Substitutions in a minibinder against the tellurite resistance protein TehB

The surface of bacterial TehB that the binder covered was mostly loop. One stretch near the start of the chain ran from a strand into a short helix, and another lay near the C-terminus. Together they offered prolines, aromatic rings, charged side chains and backbone groups available for hydrogen bonding. All structures here were modelled, and every verdict on binding was a prediction drawn from those models, with nothing measured.

Target sequence: MHRVTLPDGLVEGRTTPWFTSDTVPSRLLNDHSTTCWAALRVAAGTVHFTESEGESPRNLVVSAGGDLIIVPHVKHSVSFSDDVEFAITMYVTPGNDTSLDQPAFADD

Starting binder, 82 residues: SNNASQRPYSAYEILEYIMMVIGDISEEFIKELQELIKKGNPYDKELRKKVFEEGIKYAEKKGDKEGAEMLKKLMKREIYGQ

The two are predicted to dock like this:
């Protein structure tokens, strides 16, 4: 019922490197948002994802093998287990899937 | 699993990491590194090292000490096996 799914018509764009607990950029730990749709995929450990705004702010716990969808312009933060491995894939309109001109994260 | 260490970060993945760690990076800097990587092999050790060094230099120039330290930490792991 409250499931967030990717809109139709998007394709996979750039994917971040895999992060571990000691390589996660600090901006992800703080409240932030993205400018595009994204999927956070967990390969090991657990990610806690908390939205701080929106009509129905989500609070998700995702374990290895799972993923979650990140909604553009909705502020959120993450925390995680010490053994976490996760990556983020941006989803964009066709033709923009290899471009670095499309911002992934917004901190304005 | 070994997903996070499945293979070395390519130069493109290093650039992506730099963009995530250092907020407010100039478009000119990003395009300069894209052109550098495009001319070489993205898995070449010397190219990957150069990309890290340029990112670290950029972070230090901006006074972004946390960003510089995160990049140095990853470079030690990826380039120097530490």
């Amino acid at each position: 019922m409250h499931r967030v799914t990717l809109p139709d018509g998007l394709v996979e764009g750039r994917t971040t490197p895999w992060f571990t607990s000691d390589t996660v950029p600090s901006r992800l730990l703080n409240d932030h948002s993205t400018t595009c749709w994204a999927a956070l995929r967990v390969a090991a450990g657990t990610v806690h994802f908390t939205e701080s705004e929106g009509e129905s702010p989500r609070n998700l716990v995702v374990s290895a093998g799972g993923d979650l969808i990140i909604v553009p312009h909705v502020k959120h933060s993450v925390s995680f287990s010490d053994d976490v491995e996760f990556a983020i894939t941006m989803y964009v309109t066709p033709g923009n899937d290899t471009s670095l001109d499309q911002p992934a994260f917004a901190d304005d | 699993s070994n997903n996070a260490s499945q293979r070395p970060y390519s130069a493109y993945e290093i650039l992506e990491y730099i963009m995530m760690v250092i907020g407010d990076i100039s478009e000119e800097f990003i395009k300069e590194l894209q052109e550098l990587i495009k001319k070489g092999n993205p898995y070449d050790k010397e190219l990957r090292k150069k990309v890290f060094e340029e990112g670290i230099k950029y972070a230090e120039k901006k006074g972004d000490k946390e960003g510089a330290e995160m990049l140095k930490k990853l470079m030690k792991r990826e380039i120097y096996g530490q």

In the starting model, the binder's helix 1 lay across the early target loop. Binder E16 formed a salt bridge with target R14, binder Y17 rested against target F19, T23 and P25, and binder M20 reached into a largely nonpolar patch beside them. Helix 2 met target L100, and helix 4 met target D22, T23 and P25. Each step was made on the current lead, the best design up to that point, and compared with it.

Once S1->D and E66->S were made in step 1, the predicted interaction with the target was undermined. Binder S1, at the tip of the N-terminal loop, had held no steady contact, and binder E66 in helix 4 had only grazed target S26. The variant could not be placed reliably on the target. Such marginal contacts did not explain the loss, and the pair was dropped.

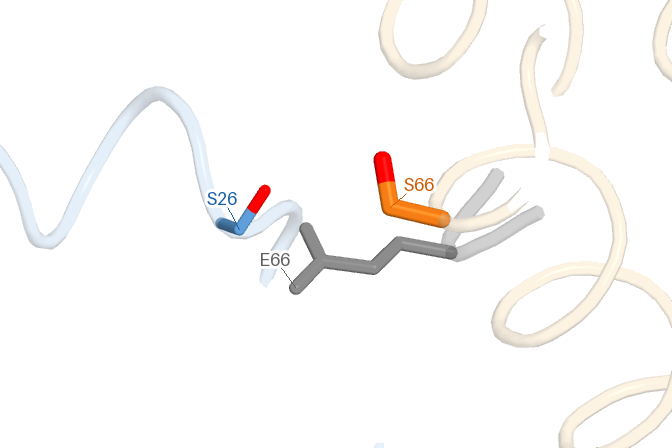
E66->S near target S26, with the old side chain in gray, the new one in orange and target residues in blue. The close-ups each come from a single predicted structure, whose polar contacts are dashed; the text counts only contacts that most of the models share.

Step 2 paired E13->Y with M20->N, both in helix 1, and the computed result was much weaker binding. Binder E13 had leaned on target P17, while binder M20 had nestled among target T16, F19, P25, L28 and F105. No trustworthy pose emerged. A short, polar asparagine seemed a poor substitute for a flexible, nonpolar methionine in that patch, although the tyrosine could also have contributed.

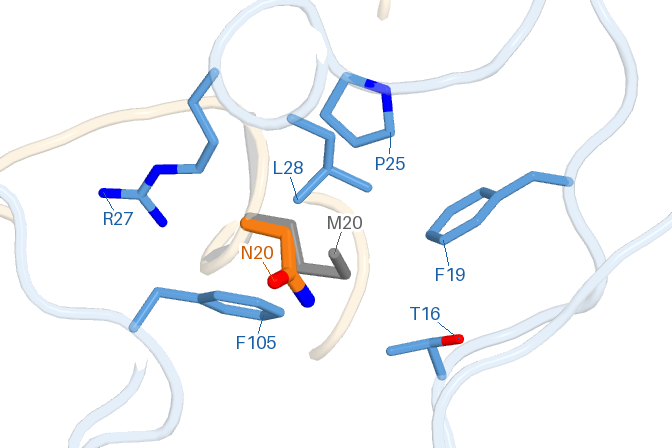
M20->N among target T16, F19, P25, L28 and F105, with the variant laid onto the earlier design's pose.

Under M19->L, M70->A and R77->A in step 3, predicted affinity went down. Binder M19 in helix 1 had only brushed target R14, R27 and L100. In helix 4, binder M70 had covered target T23 and P25, and binder R77 had formed a salt bridge with target D22. The variant's placement was uncertain. Alanine could supply neither that bulk nor that charge, a plausible cause, but the three changes could not be separated.

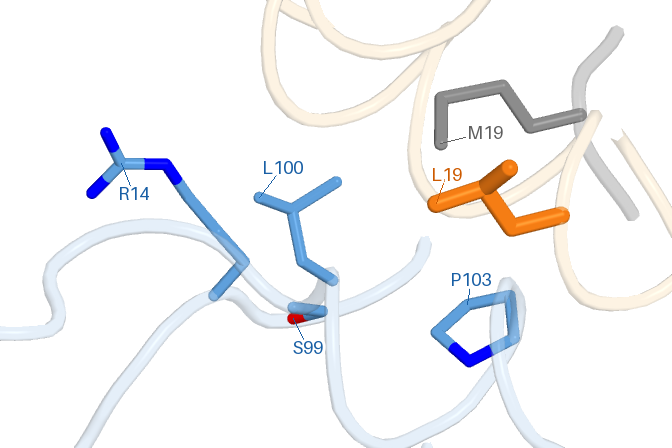
M19->L with target R14, S99, L100 and P103.

Once M70->Y and K73->R were made in helix 4 in step 4, the modelled interaction was severely undermined. Binder M70 had lain against target T23 and P25, and binder K73 had hydrogen-bonded to the backbone of target D22. The model settled on no dependable arrangement. Arginine kept the positive charge, but both new side chains were bulkier and may have crowded the target loop. The starting design remained the current lead.

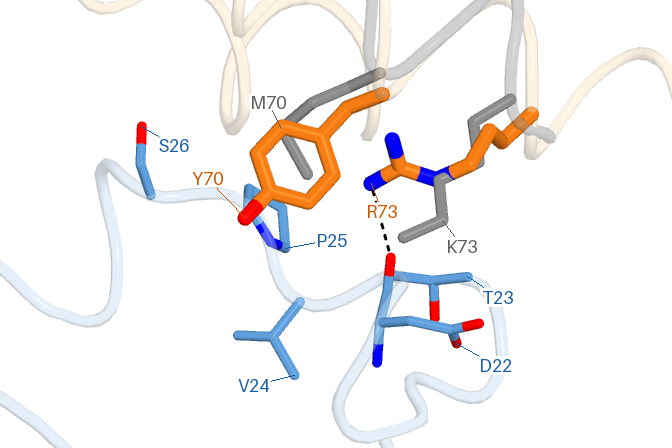
M70->Y and K73->R beside the target stretch from D22 to S26.

For M19->K with L74->M in step 5, the computation gave tighter binding. Where the methionine in helix 1 had made only glancing contacts, binder K19 hydrogen-bonded to the backbone of target Q102 and lay against target P103. In helix 4, binder M74 settled onto target T23, which the leucine had hardly reached. Lysine can donate hydrogen bonds to backbone carbonyls, and unbranched methionine can extend farther than leucine, so either might have helped. Elsewhere, binder E27 lost an unfavorable approach to target D101, binder A4 lost its packing with target E85, and binder K73 lost its bond to target D22. Both substitutions were carried forward in the new lead.

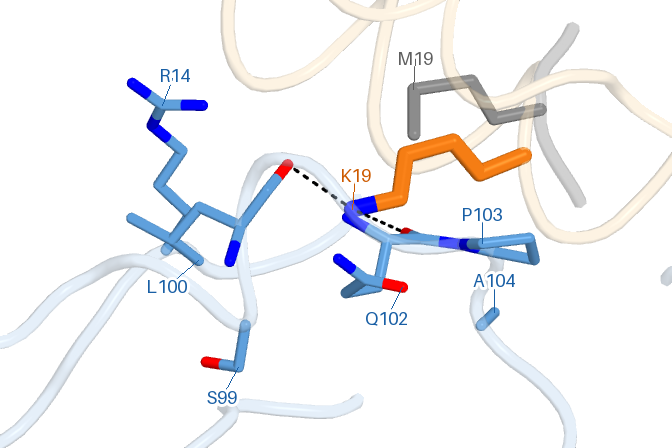
M19->K with target R14, L100, Q102 and P103.

Under I30->Q in step 6, expected affinity fell sharply. In the current lead, binder I30 in helix 2 sat against target D101, Q102 and P103, whereas the glutamine touched target L100 instead. This suggested that the target's C-terminal loop was better supported by a compact nonpolar side chain than by a flexible amide.

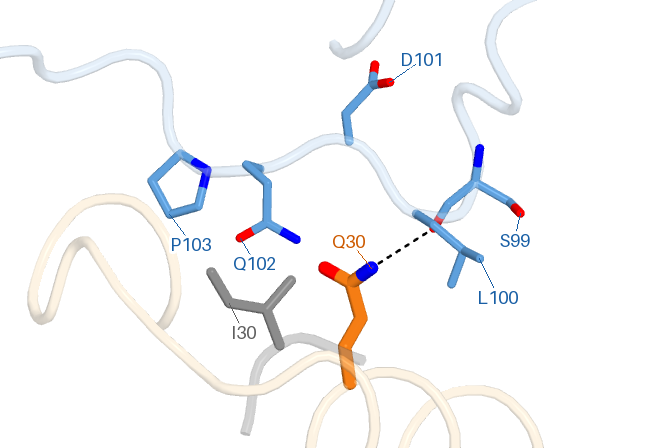
I30->Q beside the target loop from S99 to P103.

Once I30->Y was made in step 7, the predicted interaction was again badly undermined. The tyrosine gave up the isoleucine's contacts with target D101, Q102 and P103 and merely skimmed target R14. A new contact between binder R77 and target T23 did not compensate. Both replacements were longer and more polar than isoleucine, so shape, polarity or both may have mattered. Binder I30 stayed.

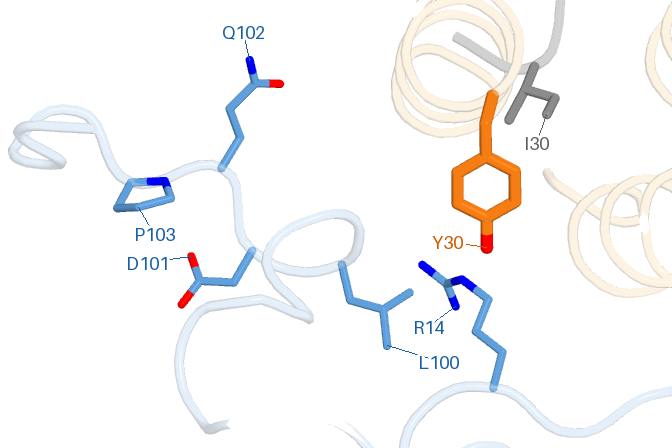
I30->Y with target R14, L100, D101, Q102 and P103.

Step 8 combined A4->L, R7->E and E16->R, for which much weaker binding was computed. In the N-terminal loop, binder A4 had scarcely touched target A43, and binder R7 had sat near the like charge of target R41. Binder E16 in helix 1 had contacted target M90 and formed the salt bridge with target R14. The variant had no credible docked position. Putting an arginine opposite target R14 was a likely cost, though this step did not isolate it.

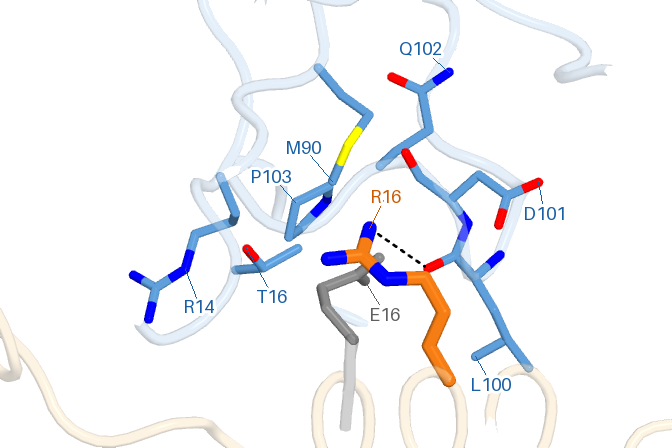
E16->R with target R14, T16, M90 and L100 to P103.

Under R77->A alone in step 9, predicted affinity dropped steeply. In the current lead, this helix 4 arginine hydrogen-bonded to the backbone of target W18, and without it the binder could not be positioned with any certainty. Its partner had been target D22 in the starting model, so the inference was that a long, positive hydrogen-bond donor helped secure this loop in either arrangement.

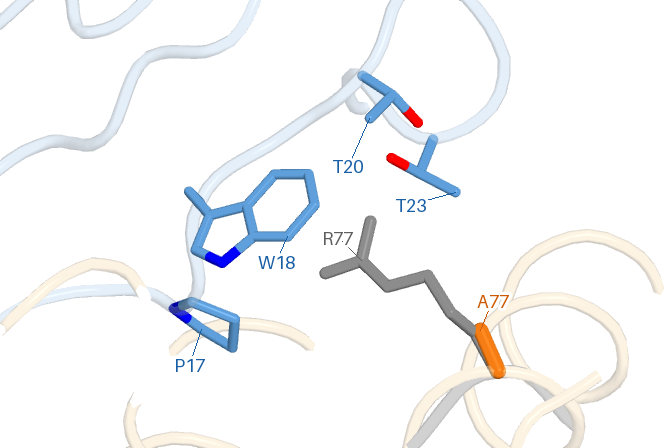
R77->A near target P17, W18, T20 and T23, with the variant laid onto the earlier design's pose.

Once E16->D was made in step 10, the modelled interaction was weakened. The aspartate in helix 1 still touched target R14 but lost both the salt bridge and the contact with target M90. Binder I22 gained a backbone hydrogen bond to target R27, without making up the difference. The charge was unchanged, so the side chain, shorter by one methylene, probably lacked the reach.

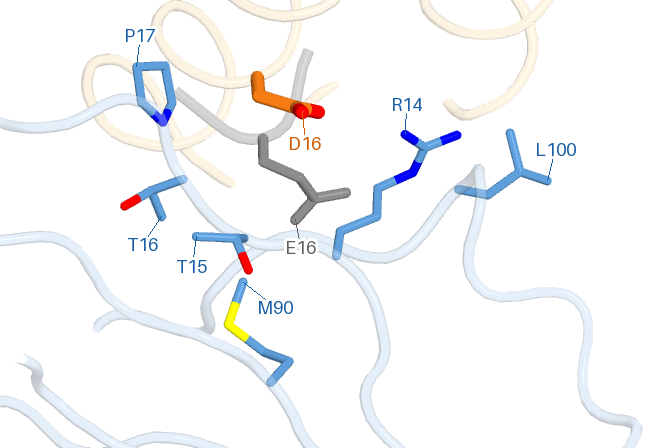
E16->D with target R14, T15, T16, P17 and M90.

For Y12->E with Q34->E in step 11, the computation gave far weaker binding. Binder Y12 in helix 1 had rested on target R14. Binder Q34 in helix 2 had hydrogen-bonded to target D101 and to the backbone of target L100. No reliable pose was found. Glutamate lacked the amide's donor group and would have brought negative charge toward target D101, but losing the tyrosine ring may have mattered too.

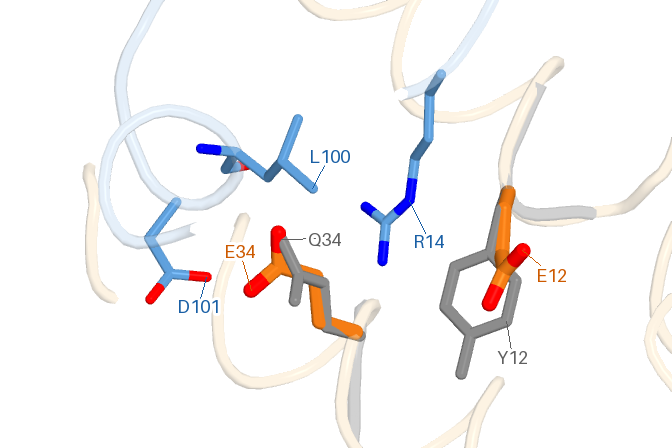
Q34->E and Y12->E with target R14, L100 and D101, the variant laid onto the earlier design's pose.

Under R7->Y in step 12, expected affinity went down. The substitution removed the positive charge that the binder's N-terminal loop had held near target R41, and the tyrosine found no lasting partner. Relieving an apparent repulsion would ordinarily be expected to help, so the contacts left this result unexplained.

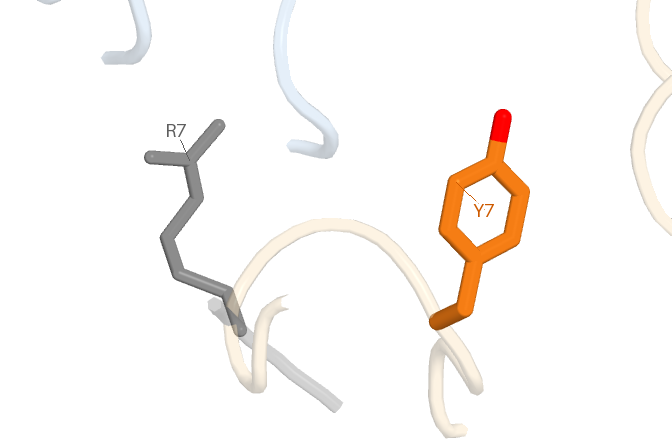
R7->Y, with the old binder laid onto the new pose and no target residue close enough to be drawn.

Once S5->M, E13->V and R77->M were made in step 13, the predicted interaction was greatly undermined. Binder S5 in the N-terminal loop had lightly touched target W18 and E85, binder E13 had lain on target P17, and binder R77 had bonded to the backbone of target W18. The variant's position was unresolved. Methionine kept much of arginine's length but none of its donor groups, consistent with step 9, although the other changes, including a valine that suits helices poorly, could have added to the loss.

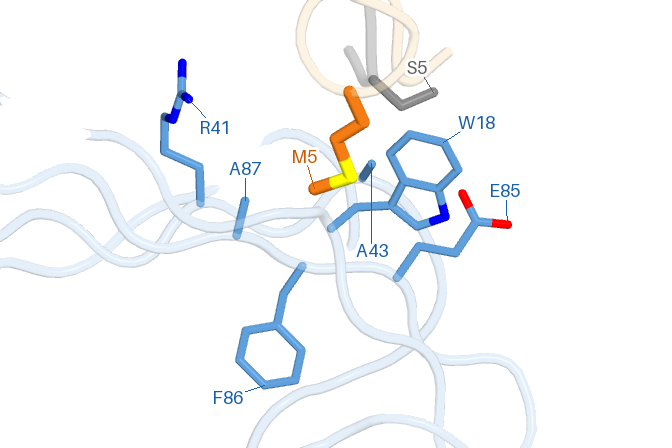
S5->M with target W18, R41, A43 and E85.

Step 14 introduced E16->Y, and the computed binding was weaker. The ring kept contact with target R14 and M90 and added target T15, T16 and L100, while binder L15 also came to rest on target L100. The salt bridge, however, was gone. Broader packing evidently did not replace it, and together with the aspartate and arginine variants this pointed to a preference for glutamate's combination of charge and length.

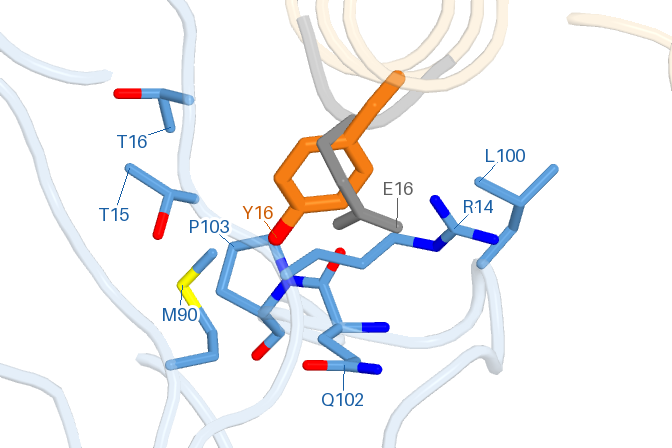
E16->Y with target R14, T15, T16, M90 and L100.

Under Y9->W in step 15, predicted affinity rose sharply. The tyrosine, in the loop before helix 1, had touched target P17 and W18 and hydrogen-bonded to the W18 backbone. The tryptophan kept only the contact with target P17, and binder E16 lost its salt bridge with target R14. Aromatic rings stack well on proline, and the larger indole may have done so better, but the contacts alone did not account for so large a gain. The result also showed that the salt bridge need not appear in every favorable model. This variant became the current lead.

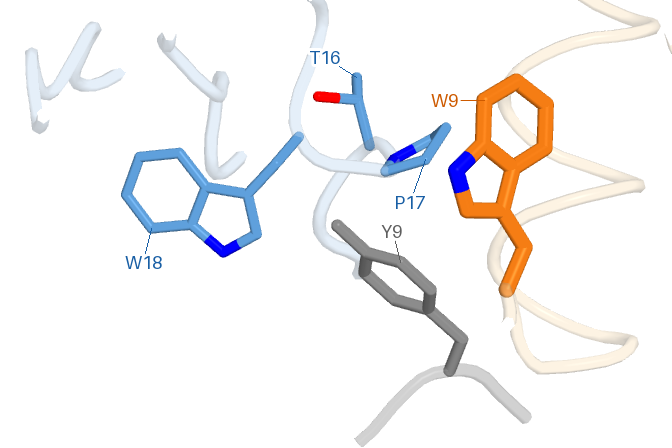
Y9->W with target T16, P17 and W18.

Once E13->L and G23->K were made in step 16, the modelled interaction was strongly undermined. Binder E13 had been lying against target P17, and binder G23, in the loop after helix 1, had just reached target R27. The variant could not be docked convincingly. Lysine may have restricted a turn that relied on glycine, or been repelled by target R27. This was also another loss involving binder E13, though that residue was never changed alone.

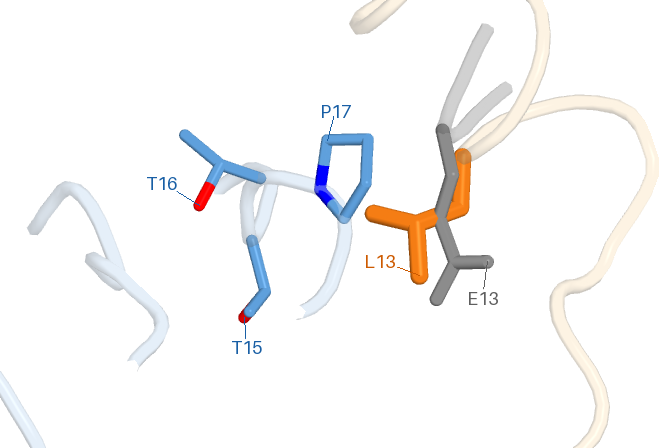
E13->L with target T15, T16 and P17.

For I25->L, K38->E and K76->R in step 17, the computation gave tighter binding. In the loop before helix 2, binder I25 had leaned on target P103, whereas L25 hydrogen-bonded through its backbone to target Q102. Binder positions 38 in helix 2 and 76 in helix 4 had no steady target contact before or after. Binder E16 regained its salt bridge with target R14 and touched target T15, and binder E13 reached target T16. Meanwhile, binder Y12 left target R14, and binder K19 lost its bonds to the backbone of target L100 and Q102. A modest reseating of the binder seemed likely, with no single substitution identifiable as the cause. All three were kept.

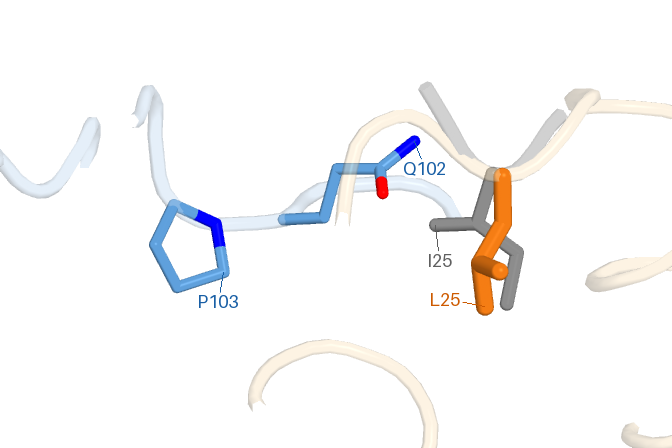
I25->L with target Q102 and P103.

That variant was the best design overall. It carried Y9->W, M19->K, I25->L, K38->E, L74->M and K76->R, had a confidently modelled interface, and was predicted to bind far better than the starting design.

Final binder: SNNASQRPWSAYEILEYIKMVIGDLSEEFIKELQELIEKGNPYDKELRKKVFEEGIKYAEKKGDKEGAEMLKKMMRREIYGQ

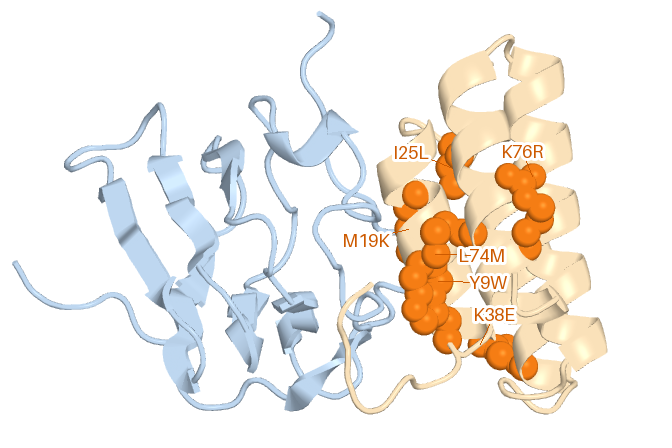
The final complex, with the target in pale blue, the binder in pale orange and the side chains that differ from the start as orange spheres.

Taken together, the predictions favored a binder that held both target loops. Along the early loop and its flanks, they favored tryptophan at binder position 9 against target P17 and glutamate at 16 facing target R14. They also favored arginine at 77, which ended in a salt bridge with target D22. Binder M20 filled the patch formed by target T16, P25, L28, P103 and F105, with binder E13, Y17, K73 and M74 lining the same loop, though none of these was tested alone.

At the target's C-terminal loop, the predictions favored compact, nonpolar isoleucine at binder position 30, which ended against target L100. Lysine at 19 and leucine at 25 arrived with other substitutions and so were less firmly supported. In the final model, binder K19 bonded to the backbone of target S99 and D101 despite lying near the like charge of target R14, and the backbone of binder D24 and L25 bonded to target Q102.

The clearest changes to avoid were glutamine or tyrosine at binder position 30, a shorter acid or an aromatic ring at 16, alanine at 77 and, for unclear reasons, tyrosine at 7. On evidence from combined substitutions only, the predictions also disfavored a small polar residue at 20, an acid at 34 near target D101, and replacing the glutamate at 13.